The surface that the starting nanobody covered was a mostly nonpolar patch, edged with charged residues, on and around two helical stretches of a bacterial SCP2 domain-containing protein. All structures here were computed, and every verdict on binding was a prediction drawn from a modeled interface, not a measurement.

Target sequence: MAEFLSSEWISALNEAAVSHSGLKEISLTTELTLGYRITDGPSWGLTVNKGKVSVYSGTDDAENVWFTTNRSTALKIANGTEDPLEAIIAGKLEIGGDPRVLVEQHDLFKGLGDVFASCRPD

Starting nanobody (VHH) sequence: QVQLQESGGGLVQAGGSLRLSCAASGRTSSIFIMGWFRQAPGKEREFVAAVIIINGSTYNADSVKGRFTISRDNAKNTVSLQMNSLKPEDTAVYYCAALALVEETGIWKWYWGQGTQVTVSS

Numbering ran sequentially along each chain, without an antibody scheme. On one side of the patch, binder Phe32 lay against target Pro99, Arg100 and Val103, and binder Trp108 against target Asp98, Pro99 and Arg100. On the other, binder Ile33, Phe47 and Tyr59 gathered around target Ile89. Each mutant was made from the best design so far, the baseline, and compared with it.

The first mutant had tyrosine in place of Phe32, the CDR1 residue resting on target Pro99, Arg100 and Val103. It was predicted to be severely damaging and was dropped. The nanobody could no longer be placed reliably on the target, perhaps because the added hydroxyl found neither room nor a hydrogen-bond partner.

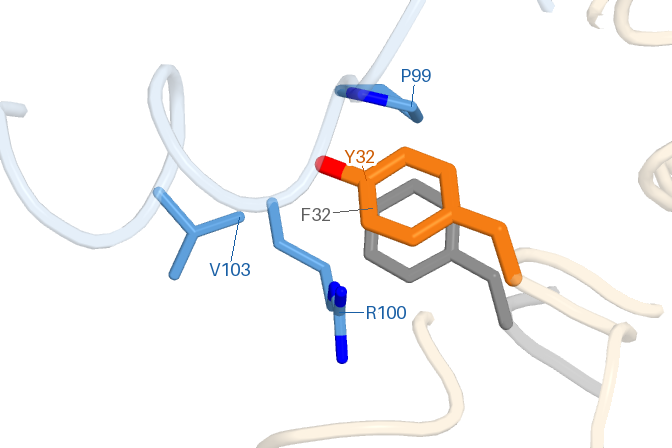
Tyrosine in place of Phe32 near target Pro99, Arg100 and Val103, with the old side chain gray, the new one orange and target residues blue. The close-ups each come from a single predicted structure, whose polar contacts are dashed; the discussion ignores those that don't recur across predictions.

Next came arginine in place of Gly106, a CDR3 residue with no consistent target contact. The calculation favored this mutant, which became the baseline. The nanobody shifted, with Arg106 lying against target Trp66 and forming a backbone-to-backbone hydrogen bond with target Gly97. Binder Ile107 reached target Trp66 and Glu94, and the backbone of binder Trp108 bonded to that of target Ile95. Trp108 left target Asp98 and Arg100, while binder Ile33 lost its packing on target Ile89. Pairing CDR3 with the edge of a target strand probably outweighed those losses.

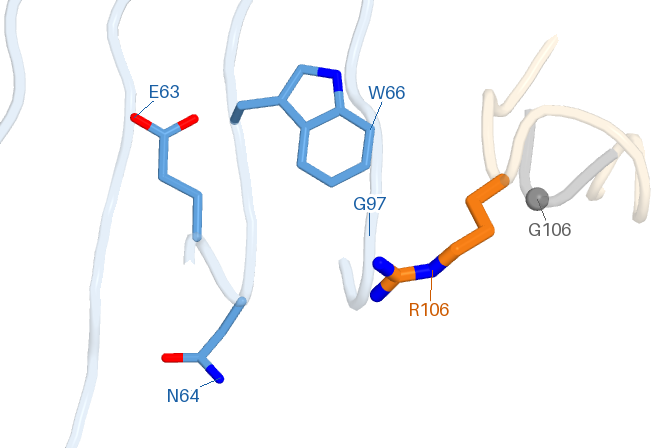
Arginine in place of Gly106 near target Glu63, Asn64, Trp66 and Gly97, with the old binder laid onto the new pose.

Glycine in place of Phe32 removed a ring that now touched target Pro99 and Val103. The mutant underperformed badly in silico and was set aside. No dependable binding arrangement emerged, suggesting that the ring had served as a hydrophobic anchor, although glycine may also have loosened CDR1.

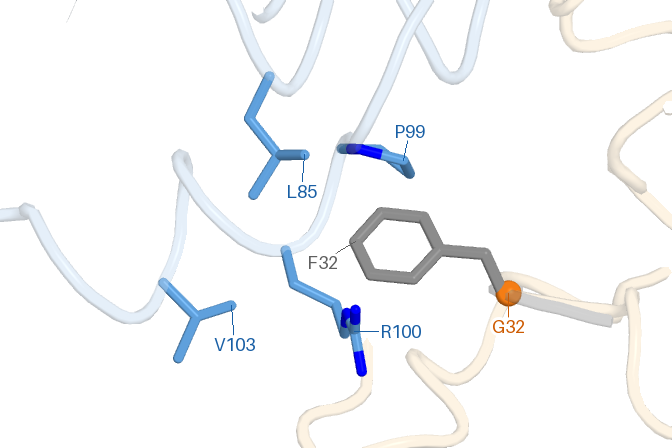
Glycine in place of Phe32, shown with target Leu85, Pro99, Arg100 and Val103.

Tyrosine in place of Phe32 was then tried on the Arg106 baseline, where the ring met target Pro99 and Val103. It was predicted to impair binding greatly, so phenylalanine stayed. Again the nanobody's placement was uncertain, and the added CDR3 contacts apparently could not offset a hydroxyl at this nonpolar spot.

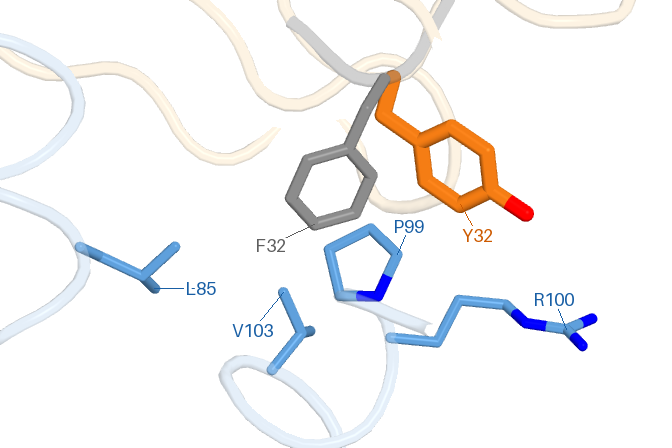
Tyrosine in place of Phe32, laid onto the baseline's pose beside target Leu85, Pro99, Arg100 and Val103.

Another mutant carried tyrosine in place of Arg106, which leaned on target Trp66 and bonded through its backbone to target Gly97. The calculation disfavored it, and arginine was retained. Tyrosine kept both interactions, but neighboring Ile107 lost touch with target Trp66. The rigid ring may have fitted less easily, or arginine's charge may have suited nearby target Glu63, though no salt bridge was seen there.

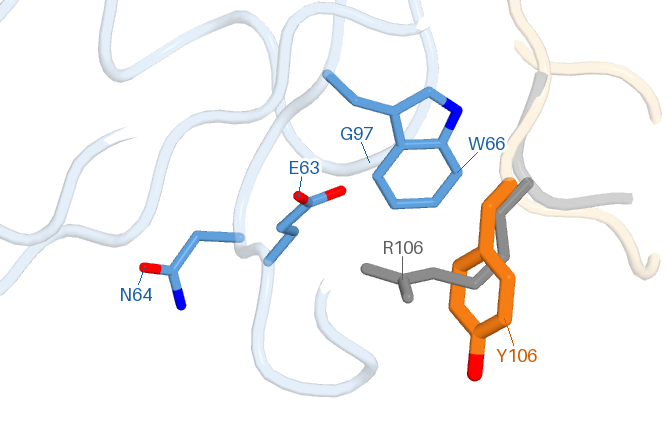
Tyrosine in place of Arg106, with target Glu63, Asn64, Trp66 and Gly97.

Methionine in place of Trp110 altered a CDR3 residue that hydrogen-bonded to the backbone of target Ile88 and sat against target Ile89. This was predicted to diminish binding sharply and was not kept. Methionine still reached Ile89, but the hydrogen bond vanished. Binder Arg106 and Ile107 came off target Trp66, and binder Trp108 off target Gly96, while binder Ile52 and Leu99 settled onto target Val103 and Ile88, respectively. The indole, with its bulk and NH donor, probably helped position the whole loop.

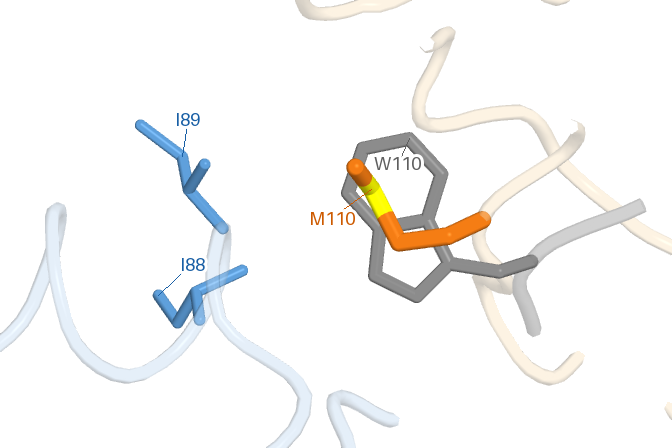
Methionine in place of Trp110, beside target Ile88 and Ile89.

With isoleucine in place of Phe32, a branched aliphatic side chain replaced the ring on target Pro99 and Val103. The calculation strongly disfavored it, and the baseline stood. Isoleucine touched Pro99 but missed Val103, implying that the site needed the reach and flat shape of a phenyl ring as well as hydrophobicity.

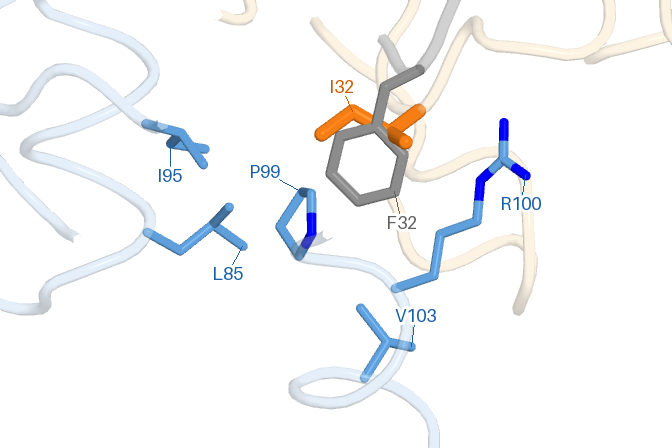
Isoleucine in place of Phe32, among target Leu85, Ile95, Pro99, Arg100 and Val103.

Tyrosine in place of Trp108 changed a CDR3 residue that covered target Ile95, Gly96 and Pro99 and hydrogen-bonded to the backbones of target Ile95 and Gly97. The mutation was predicted to be advantageous and was carried forward. Tyrosine preserved the backbone bond to Ile95 and the packing against Ile95 and Pro99, while giving up both glycine contacts. The contacts alone did not explain the gain; possibly the smaller ring sat there with less strain.

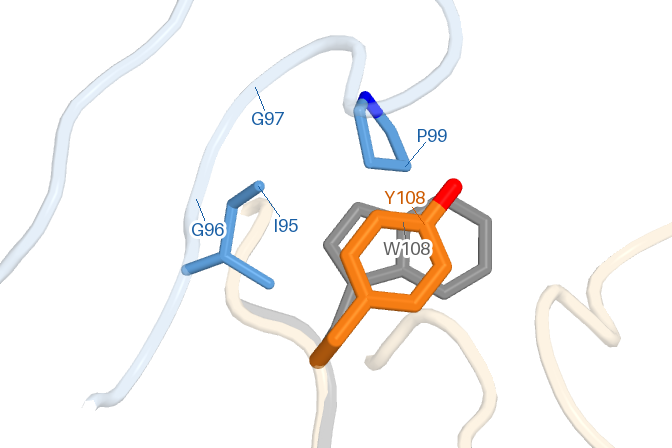
Tyrosine in place of Trp108, alongside target Ile95, Gly96, Gly97 and Pro99.

The next mutation was glutamate in place of Leu99, a binder CDR3 residue that only grazed target Ile88. It underperformed in silico and was discarded. Glutamate brushed target Ile88 and Ile95, binder Phe32 gained contact with Ile95, and binder Trp110 recovered a hydrogen bond to the Ile88 backbone that the current baseline lacked. The cost of holding a charge beside nonpolar side chains probably exceeded these gains.

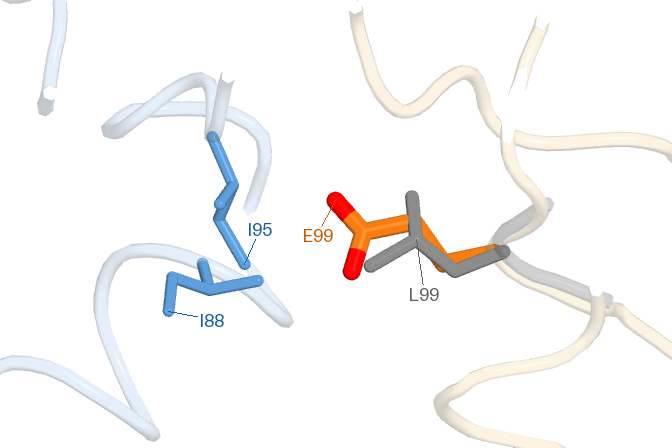
Glutamate in place of binder Leu99, near target Ile88 and Ile95.

In CDR2, proline in place of Ile52 replaced a side chain in faint contact with target Val103. It was predicted to impair binding, and isoleucine remained. Proline made no lasting contact with the target, and its constrained backbone and missing amide hydrogen may have distorted the loop.

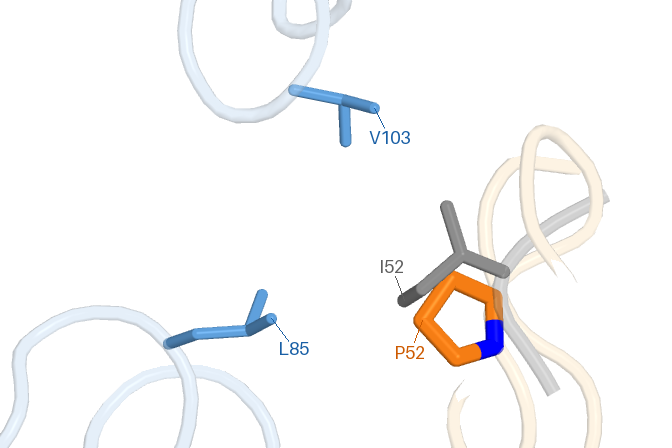
Proline in place of Ile52, shown with target Leu85 and Val103.

Valine in place of Trp110 followed, on a baseline where the indole only skimmed target Ile88 and Ile89. The mutation was predicted to be highly damaging and was rejected. Valine lay against Ile89, and the surrounding contacts rearranged: binder Ile33, Phe37 and Phe47 picked up target Ile89, Ala90 and Glu86, respectively, while binder Tyr59 lost Ile89. As with methionine, this suggested that tryptophan did more to seat the nanobody than its direct contacts revealed.

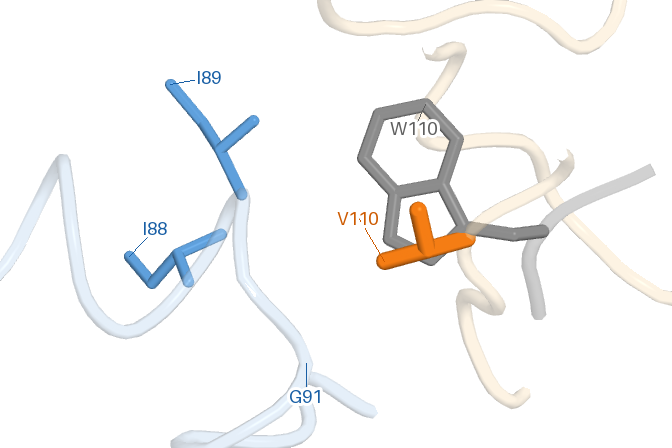
Valine in place of Trp110, beside target Ile88, Ile89 and Gly91.

Valine in place of Ile52 shortened the side chain that just reached target Val103. It was predicted to be tolerated, with essentially no change, and the baseline kept isoleucine. Valine made the same light contact, so the extra carbon seemed to matter little.

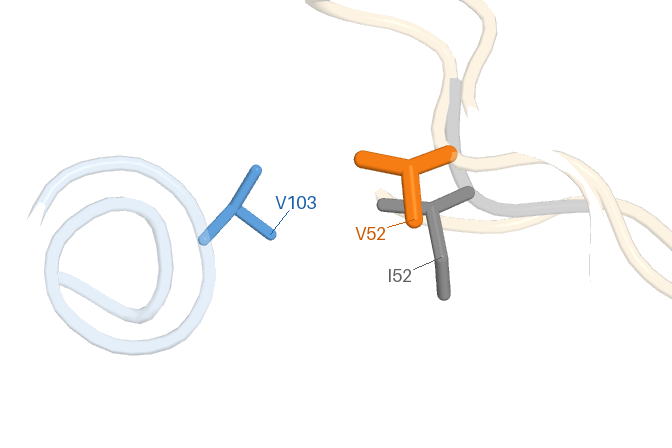
Valine in place of Ile52, near target Val103.

Phenylalanine in place of Ile107 enlarged a CDR3 residue that rested on target Glu94. This mutant was disfavored by the calculation and went no further. The ring lay against target Trp66 instead, and a salt bridge between binder Lys109 and target Glu94 disappeared. Isoleucine may have helped hold that charged pair together.

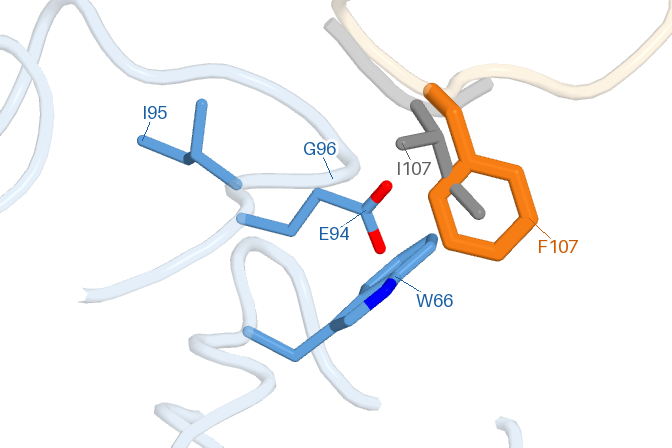
Phenylalanine in place of Ile107, with target Trp66, Glu94, Ile95 and Gly96.

Asparagine in place of Ile33 put a polar group at a CDR1 position in glancing contact with target Ile88 and Ile89. Binding was predicted to diminish, and the mutation was left out. Asparagine grazed only Ile89. Binder Phe32 gained target Arg100, and binder Phe37 and Phe47 gained target Ala90, but binder Lys109 lost its salt bridge to target Glu94. An amide probably suited this spot less well and changed how the nanobody sat.

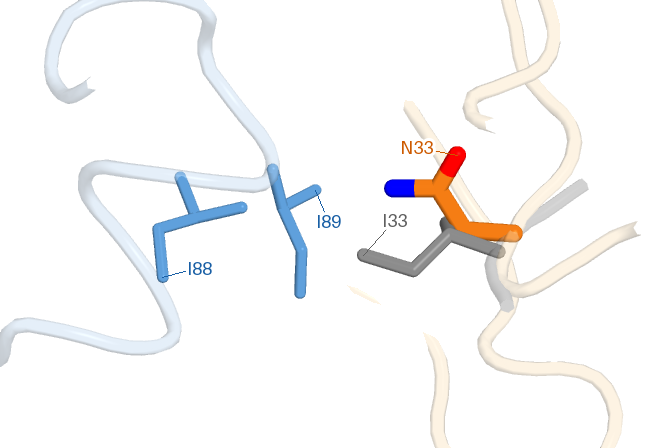
Asparagine in place of Ile33, next to target Ile88 and Ile89.

Valine in place of Tyr108 took the ring from a residue that lay on target Ile95 and Pro99 and paired with the Ile95 backbone. The mutant underperformed by a wide margin in silico, so tyrosine stayed. Valine touched both residues, but the backbone bond was gone. Binder Ile107 and Lys109 lost their packing and salt bridge with target Glu94, and binder Ile54 left target Arg100, although binder Leu101 reached target Pro99. An aromatic ring seemed necessary to keep CDR3 aligned with the strand.

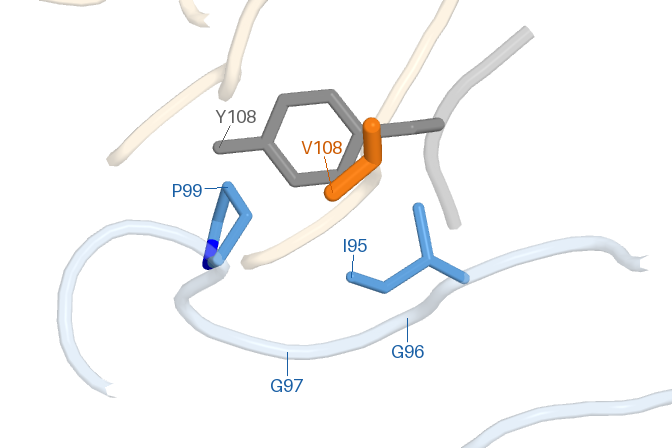
Valine in place of Tyr108, alongside target Ile95, Gly96, Gly97 and Pro99.

Asparagine in place of Leu99 revisited the binder position that lightly brushed target Ile88. It was predicted to improve binding and became the baseline. Asparagine itself only skimmed target Ile88 and Ile95, but binder Ile33 now pressed against Ile88, binder Tyr59 hydrogen-bonded to target Asp83, and binder Lys109 added packing against target Glu94. The benefit was probably indirect, with a compact, neutral side chain letting its neighbors settle without the charge that glutamate had brought.

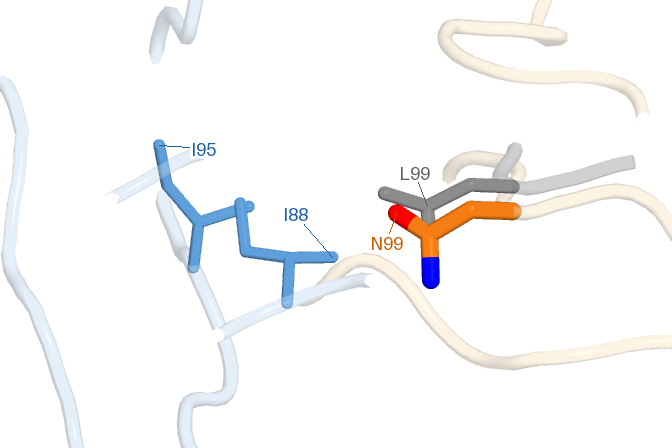
Asparagine in place of binder Leu99, near target Ile88 and Ile95.

That mutant was the best design overall, combining asparagine in place of Leu99, arginine in place of Gly106 and tyrosine in place of Trp108. It far outperformed the starting nanobody in silico, and its interface was predicted with confidence.

Final sequence: QVQLQESGGGLVQAGGSLRLSCAASGRTSSIFIMGWFRQAPGKEREFVAAVIIINGSTYNADSVKGRFTISRDNAKNTVSLQMNSLKPEDTAVYYCAANALVEETRIYKWYWGQGTQVTVSS

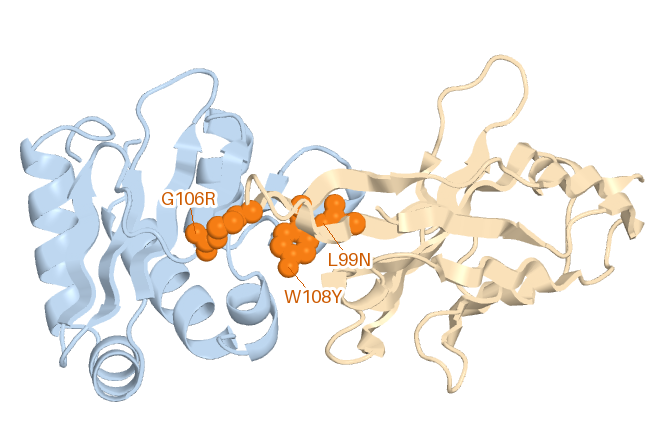
The whole final complex, with the target pale blue, the binder pale orange and the side chains that differ from the start as orange spheres.

Taken together, the predictions favored a binder that covered the target's nonpolar helical patch while running CDR3 along the adjoining strand. On the patch, they called for phenylalanine at binder position 32, which ended against target Leu85, Pro99, Leu102 and Val103, and tryptophan at 110, which hydrogen-bonded to the backbone of target Ile88. Isoleucine suited binder position 33, either isoleucine or valine suited 52, and a small neutral amide did best at 99. Binder Phe47 and Tyr59 also covered target Ile89 but were never varied.

Along the strand, the predictions favored arginine at binder position 106 against target Trp66 and an aromatic ring at 108, preferably tyrosine, with their backbones bonded to target Gly97 and Ile95, respectively. Binder Ile107 and Lys109 completed that edge by engaging target Glu94. The calculation weighed most heavily against replacing binder Phe32, even with tyrosine, and against trading the rings at 108 or 110 for smaller aliphatic side chains. Less severely, it disfavored asparagine at 33, proline at 52, a negative charge at 99, and the aromatic replacements tried at 106 and 107.